# Mutational analysis of a minibinder against glycolipid transfer protein

The target was glycolipid transfer protein.

Target sequence: MALLMEHQFRQLPADKQVETRPFLEAVSHLPPFFDCLGSAVFSPIKADIAGNITKIKAVYDSNPTRFKTLQQILEAEKEMHGAEWPKVGATLALMWLKRGLRFIQVLLQSLVDGDKDDNNPNLIKVNVTKAYEMALKKYHGWIVQKLFQAALYAAPYRSDFLRALSKGREVKDEECLDKVRQFLVNFTATNDAIYEMYTKMNADLDYKV

Starting binder sequence: LSFRERLILVIKEAAKQGPEAAVAAGISFMFENSADGSVDLAGLTDEEIAALEAEPDAMGDDDPERMKVLYSEENDHQ

Structure prediction before any mutation:
Amino acid sequence: MALLMEHQFRQLPADKQVETRPFLEAVSHLPPFFDCLGSAVFSPIKADIAGNITKIKAVYDSNPTRFKTLQQILEAEKEMHGAEWPKVGATLALMWLKRGLRFIQVLLQSLVDGDKDDNNPNLIKVNVTKAYEMALKKYHGWIVQKLFQAALYAAPYRSDFLRALSKGREVKDEECLDKVRQFLVNFTATNDAIYEMYTKMNADLDYKV
Amino acid sequence: LSFRERLILVIKEAAKQGPEAAVAAGISFMFENSADGSVDLAGLTDEEIAALEAEPDAMGDDDPERMKVLYSEENDHQ
């Protein structure tokens, strides 16, 4: 069992509403994913994701019956915060969390799709770069982009990354990638539902950090 | 201290532990100081912005020494 795959995301209900408590339980196991990248340069992303999870959990814990779904959290915060919304509270935390989750999703999907640098097949810099460009780059100012450009050089060897995902176990690459494919089914569906919710509620700001 | 001075100080202190630590400290600083979208770029001069941009480009895209040049202790930005 790969490190990330021990805590699967639930299949979405037909209405695509994401239940808060199961979501927080599943997503709380994702920050260690960044330890598999093998370098301290990724620690700020890990910390940002973990901090946003904590903020959403604090809001959920304040009234679990009111906040059974993520949409209910966003709706309640829109009423409570007026013009400051959506740049406030759990709405802001989930806005950034979903982008961090998309980074993980695109990286893993790129690996299972077989994206590679033909001249350097044991590097995953191309996969990490794709994930950064698709999930985060738009929301980063030029200073942060330059720092991340430098950080991409610390991306691990593919072989080391896959070994770390398998908790150091000696498994074949295809066995590890098959478990990643299984994880991606509900993970991708959940991330897509969250992005769709933000679009429908006009809550997804595009300011840069 | 200005925003620029704080950023450079954080990066230089972390660079004592190596270039990866310097990059991580810089990213953490930016996240902490821009999480609510209030990054104050008015604190950076055009020359400081150009210096941050130019050094990575001068080393080429795949040069692992690029981080050492950008965050070298010998680059005095006082």

All structures, and all gains, losses and neutral effects on binding, were computed estimates rather than measurements.

## Mutant 1

The starting binder, the first incumbent, received three mutations: aspartate 36 to threonine, leucine 52 to arginine and aspartate 63 to tyrosine. Asp36 had formed a backbone hydrogen bond to target Lys87, while in helix 3 Leu52 had rested against target Trp142 and Asp63 had lacked a steady partner.

Together, the mutations were predicted to be detrimental to binding and were discarded. No reliable bound structure emerged, so contacts could not explain the loss.

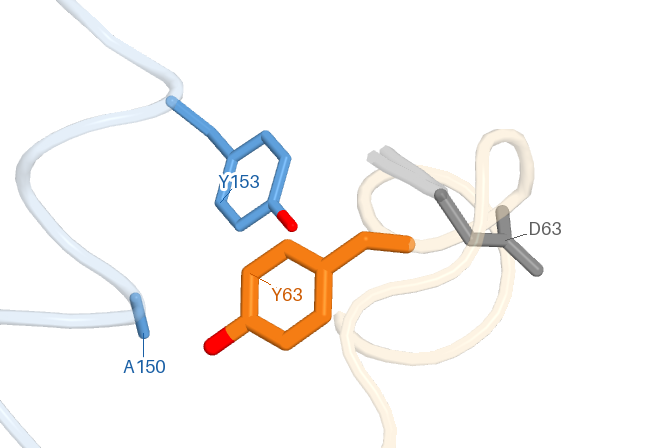
Aspartate 63 to tyrosine, overlaid on the earlier pose, with the old side chain gray, the new one orange and target Ala150 and Tyr153 blue. In every panel, a dashed line is a polar contact in that particular model; a bond that most other predictions lack is treated as absent in the text.

## Mutant 2

Valine 23 to methionine altered a helix 2 residue that had touched target Val41 and Ala151.

The mutant was predicted to be a poorer binder than the incumbent and could not be placed with confidence. The longer methionine may have fitted badly in a space suited to compact valine.

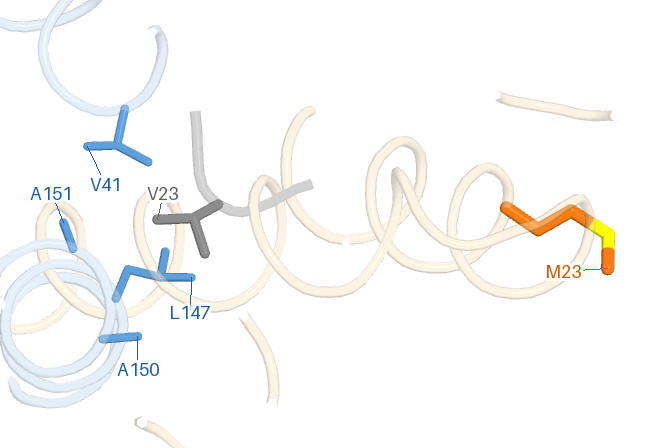
Valine 23 to methionine, overlaid on the earlier pose beside target Val41, Leu147, Ala150 and Ala151.

## Mutant 3

Alanine 35 to proline and leucine 41 to asparagine both fell in the loop after helix 2. The Ala35 backbone had hydrogen-bonded to target Tyr207, and Leu41 had grazed target Trp142 and Ile143.

The pair weakened predicted binding and left the binding mode uncertain. Proline restricts the backbone and asparagine removes hydrophobic surface, so either could have disturbed the loop.

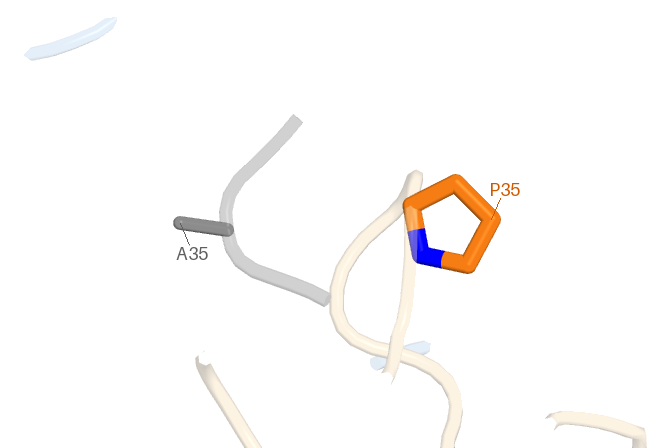
Alanine 35 to proline, overlaid on the earlier pose, with no target residue near enough to draw.

## Mutant 4

This mutant combined valine 23 to leucine, valine 39 to phenylalanine and aspartate 62 to proline. Val23 had contacted target Val41 and Ala151, loop residue Val39 had met target Val209, and the Asp62 backbone had hydrogen-bonded to target Tyr153.

Against the incumbent, the computed outcome was a loss, with no dependable pose. Crowding at position 23 would agree with mutant 2, but the bulky phenylalanine or a proline within helix 3 could also have been responsible.

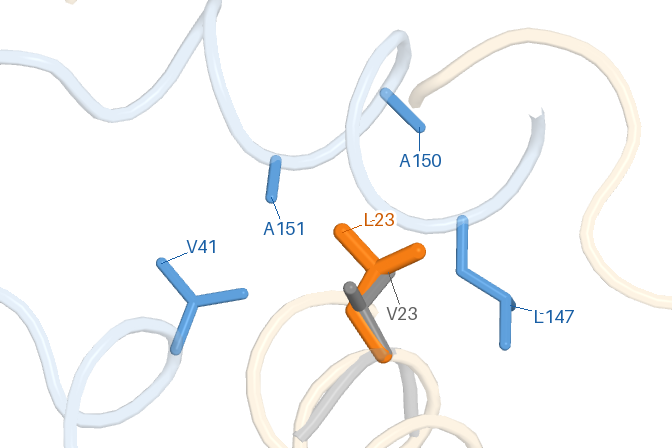
Valine 23 to leucine, with target Val41, Leu147, Ala150 and Ala151.

## Mutant 5

Aspartate 36 to glycine removed the side chain of the loop residue whose backbone had bonded to target Lys87.

The mutation was predicted to harm binding, and the complex was not modelled reliably. Glycine can form the same backbone bond, so added flexibility or lost negative charge near the lysine may have mattered. Mutant 1 had also lacked that charge.

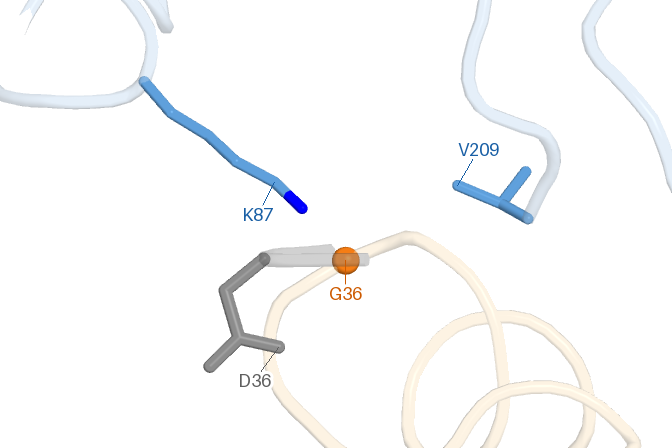
Aspartate 36 to glycine, overlaid on the earlier pose beside target Lys87 and Val209.

## Mutant 6

Methionine 30 to isoleucine was paired with aspartate 76 to arginine. Met30, in helix 2, had lain against target Ile143 and Val144, whereas Asp76, in the C-terminal tail, had made no consistent contact.

The prediction was for a poorer binder than the incumbent, which remained the starting design. No trustworthy pose was obtained. Branched isoleucine may have lacked methionine's reach, although this mutant did not separate the two mutations.

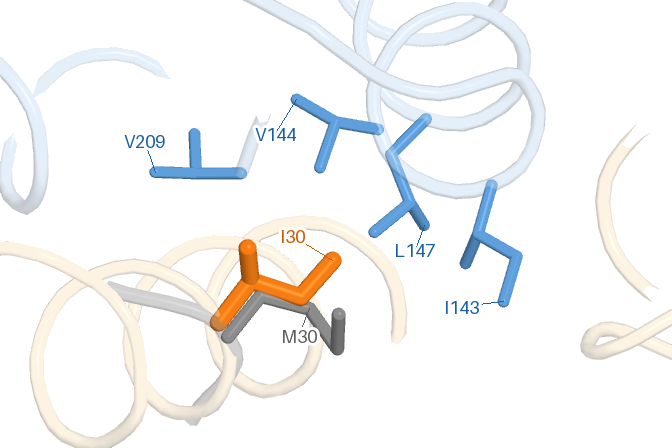
Methionine 30 to isoleucine, with target Ile143, Val144, Leu147 and Val209.

## Mutant 7

Proline 56 to leucine changed a helix 3 residue that had no stable contact with the target.

The mutation greatly improved predicted binding, and this mutant became the incumbent. Leu56 settled against target Ile143, Lys146 and Leu147, while binder Val39 lost contact with target Val209. Leucine probably helped both by covering hydrophobic surface and by restoring the backbone amide hydrogen that a regular helix needs.

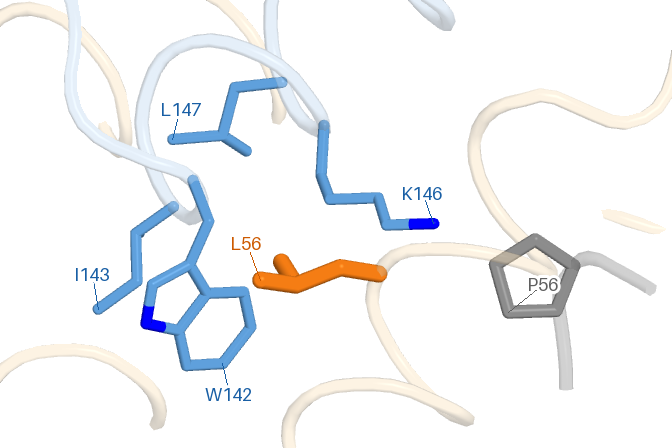
Proline 56 to leucine, with the old binder overlaid on the new pose beside target Trp142, Ile143, Lys146 and Leu147.

## Mutant 8

Aspartate 76 to arginine was applied alone to the Leu56 incumbent, in which Asp76 still had no steady partner.

The computed binding outcome was essentially unchanged, and the mutation was not retained. Arg76 reached target Tyr157, but that contact apparently offered little net benefit. Its neutrality here pointed toward Ile30 as the liability in mutant 6, although the backgrounds differed.

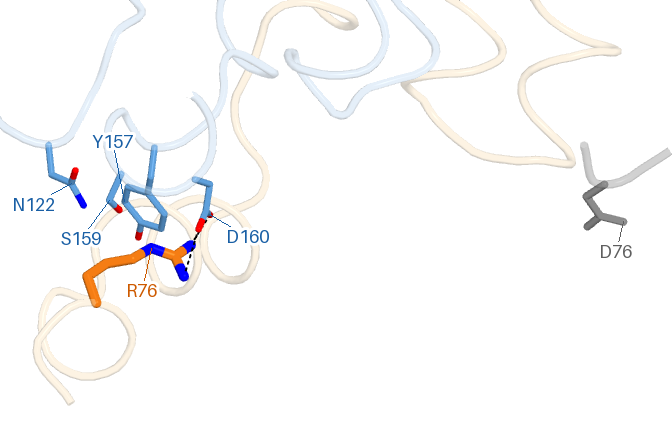
Aspartate 76 to arginine, with the old binder overlaid on the new pose beside target Asn122, Tyr157, Ser159 and Asp160.

## Mutant 9

Glycine 60 to isoleucine and proline 64 to isoleucine, both in helix 3, accompanied aspartate 76 to arginine. Gly60 had only brushed target Ala150, and neither Pro64 nor Asp76 had held a lasting contact.

The combination was predicted to be highly beneficial for binding and became the incumbent. In a shifted pose, Ile60 lay against target Lys146 and Leu147, and Ile64 against target Gln149 and Ala150. Arg76 contacted target Leu123 and Tyr157 and hydrogen-bonded to the backbone of target Tyr153 and Ala155. Elsewhere, binder Leu7 gained contact with target Ile143 as Leu56 lost it, and binder Asp57 met target Trp142 and formed a backbone hydrogen bond to target Lys146.

Replacing glycine and proline plausibly steadied the helix and extended its hydrophobic face. Since Arg76 alone had been neutral, the gain appeared to require one or both isoleucines, which may also have brought the arginine into position.

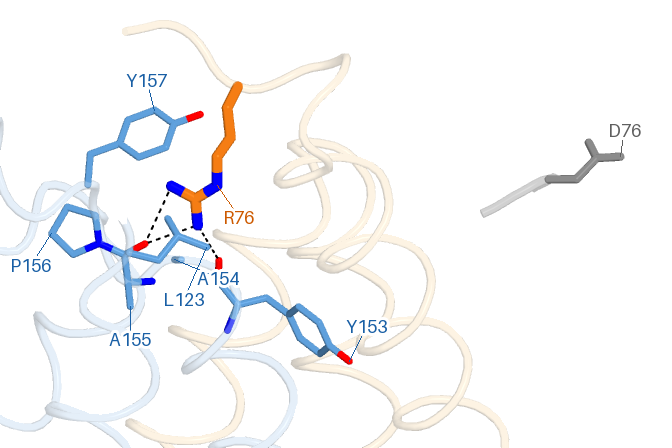
Aspartate 76 to arginine, with the old binder overlaid on the new pose beside target Leu123 and Tyr153 through Tyr157.

## Mutant 10

Aspartate 57 to glutamate lengthened a helix 3 residue that had touched target Trp142 and held target Lys146 through a salt bridge and a backbone hydrogen bond.

The mutant was predicted to bind on par with the incumbent and was not kept. Glu57 contacted both residues and preserved the salt bridge without the backbone bond, suggesting that either acid could complement the lysine.

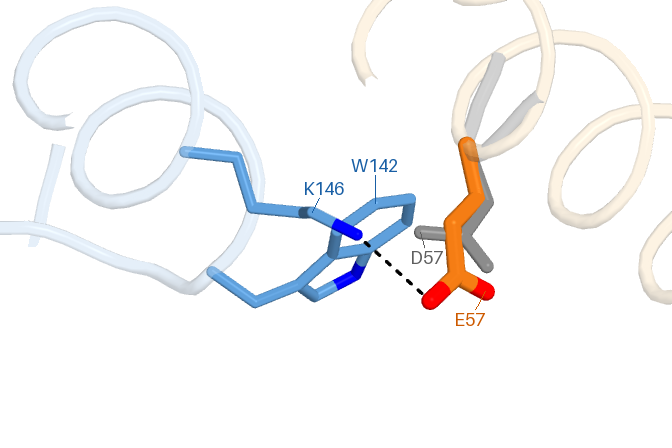
Aspartate 57 to glutamate, with target Trp142 and Lys146.

## Mutant 11

Glutamine 78 to histidine altered the binder's C-terminal residue, which had no regular contact with the target.

The mutation had no appreciable effect on predicted binding, and the incumbent stood. His78 likewise found no steady partner, which probably explained the tolerance. Binder Met67 lost contact with target Tyr153 at no evident cost.

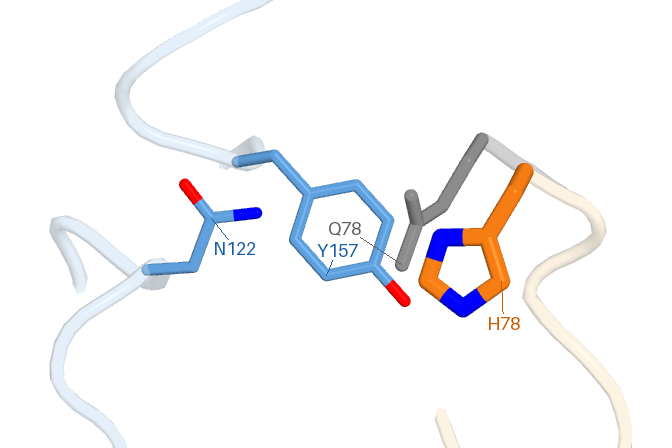
Glutamine 78 to histidine, with target Asn122 and Tyr157.

## Mutant 12

This mutant carried isoleucine 27 to tryptophan, aspartate 57 to tyrosine and histidine 77 to asparagine. Ile27, in helix 2, had sat against target Pro44, Leu147 and Phe148. Asp57 had engaged target Trp142 and Lys146, and His77 had skimmed target Tyr157.

Relative to the incumbent, the predicted outcome was a loss. Trp27 kept the isoleucine's partners and added target Phe42, Ile45 and Ala151. Tyr57 still touched its partners but lost the salt bridge and backbone bond, and Asn77 remained peripheral. Binder Phe31 exchanged target Phe148 and Val209 for Ile45, and the binder's Ala35 backbone gained hydrogen bonds to target Trp96 and Tyr207.

The added contacts thus brought no net advantage. Tryptophan may have displaced Phe31, or the missing charge pair may have been decisive.

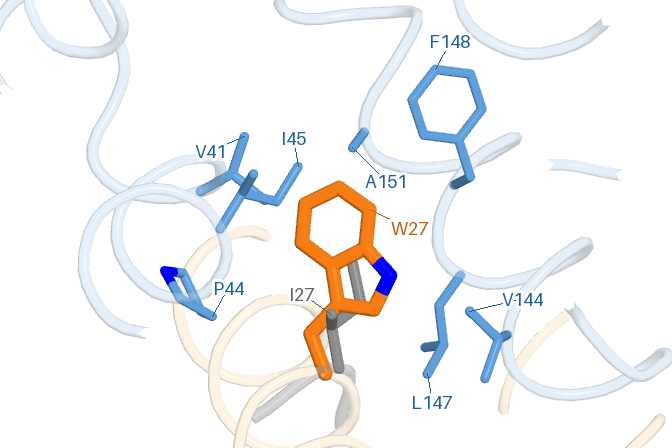
Isoleucine 27 to tryptophan, with target Val41, Pro44, Ile45, Val144, Leu147, Phe148 and Ala151.

## Mutant 13

Arginine 4 to tyrosine was combined with serine 28 to alanine. Arg4, in helix 1, had made no persistent contact, and Ser28, in helix 2, had touched target Pro44.

The pair was predicted to benefit binding, and the mutant became the incumbent. Tyr4 leaned on target Ile143, Ala28 stayed against Pro44, and the backbones of binder Ala35 and Asp36 regained hydrogen bonds to target Tyr207 and Lys87, respectively. The aromatic ring may have helped bury Ile143, and alanine favors helices, but neither effect was isolated.

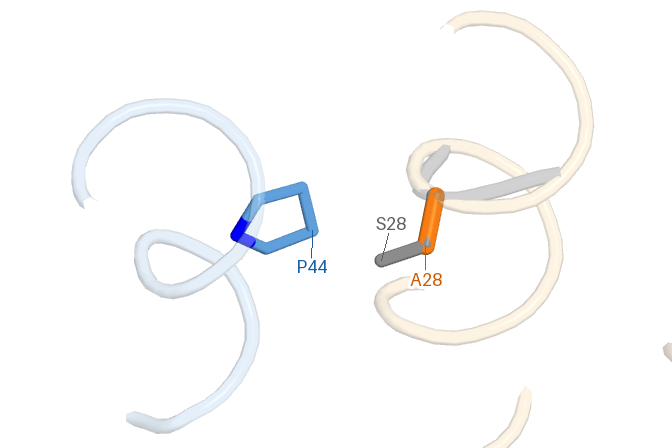
Serine 28 to alanine, with target Pro44.

## Mutant 14

Aspartate 57 to glutamate was applied to the new incumbent, where Asp57 had the same contacts with target Trp142 and Lys146 as before.

Predicted binding was level with that of the incumbent, which was retained. Glu57 again kept the salt bridge but not the backbone bond, and binder Gln78 lost contact with target Tyr157. As in mutant 10, the length of the acid seemed unimportant.

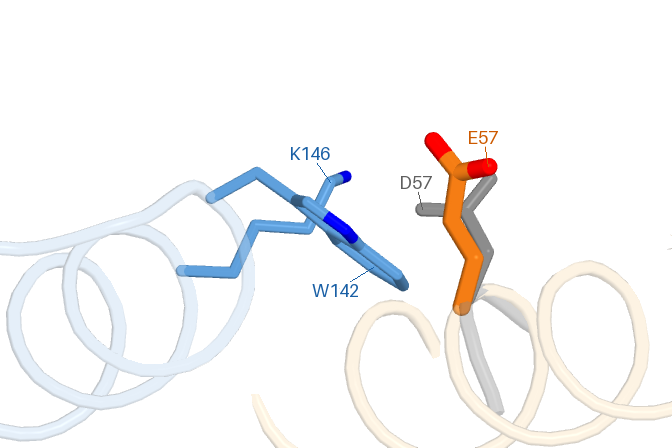
Aspartate 57 to glutamate, beside target Trp142 and Lys146.

## Mutant 15

Leucine 1 to glutamine was paired with alanine 28 to serine. N-terminal Leu1 had lacked a steady partner, and Ala28 had contacted target Pro44.

The mutations left predicted binding about the same and were not adopted. Gln1 remained unengaged, Ser28 still met Pro44, and binder Gln78 lost contact with target Tyr157. The tolerance for serine suggested that Tyr4 had supplied most of the gain in mutant 13, provided Gln1 masked nothing.

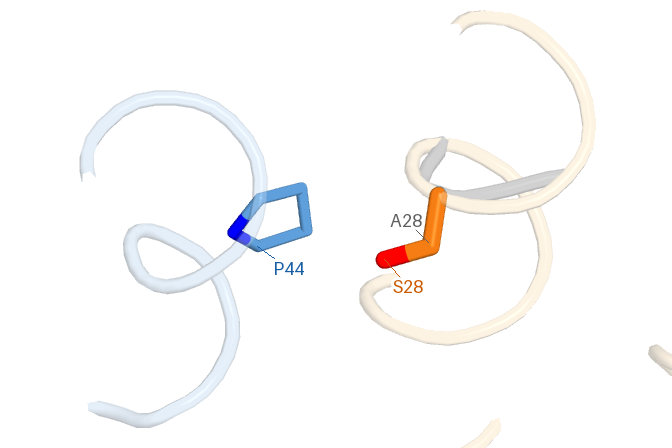
Alanine 28 to serine, with target Pro44.

## Final design and interface preferences

Mutant 13 ranked best overall and was predicted to bind far better than the start, with a confidently modelled interface. It carried Tyr4, Ala28, Leu56, Ile60, Ile64 and Arg76.

Final binder sequence: LSFYERLILVIKEAAKQGPEAAVAAGIAFMFENSADGSVDLAGLTDEEIAALEAELDAMIDDDIERMKVLYSEENRHQ

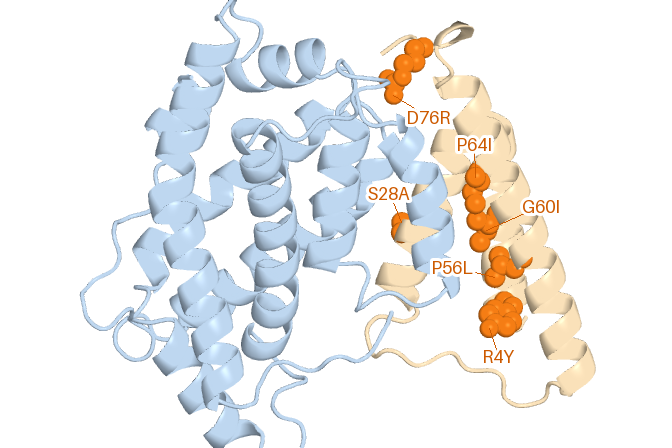
The final complex, with the target pale blue, the binder pale orange and side chains that differ from the start as orange spheres.

The predictions favored broad hydrophobic coverage of the target's helical surface from Trp142 to Ala154 and around Val41 and Pro44. Binder helix 2 contributed compact Val23, aliphatic Ile27, flexible Met30 and aromatic Phe31, with either alanine or serine at position 28. The largest gains came with aliphatic residues in helix 3, at position 56 and, within a combined mutant, at 60 and 64. Tyr4 and Leu7 in helix 1 covered target Ile143.

Among polar features, the favored designs had an acid at binder position 57 for target Lys146, an arginine at 76 for the backbone of target Tyr153 and Ala155, and Ala35 and Asp36 intact in the loop. The predictions disfavored proline at 56, methionine at 23 and glycine at 36. Less directly, combined mutants argued against new prolines, leucine at 23, tryptophan at 27, isoleucine at 30 and removal of the charge at 57.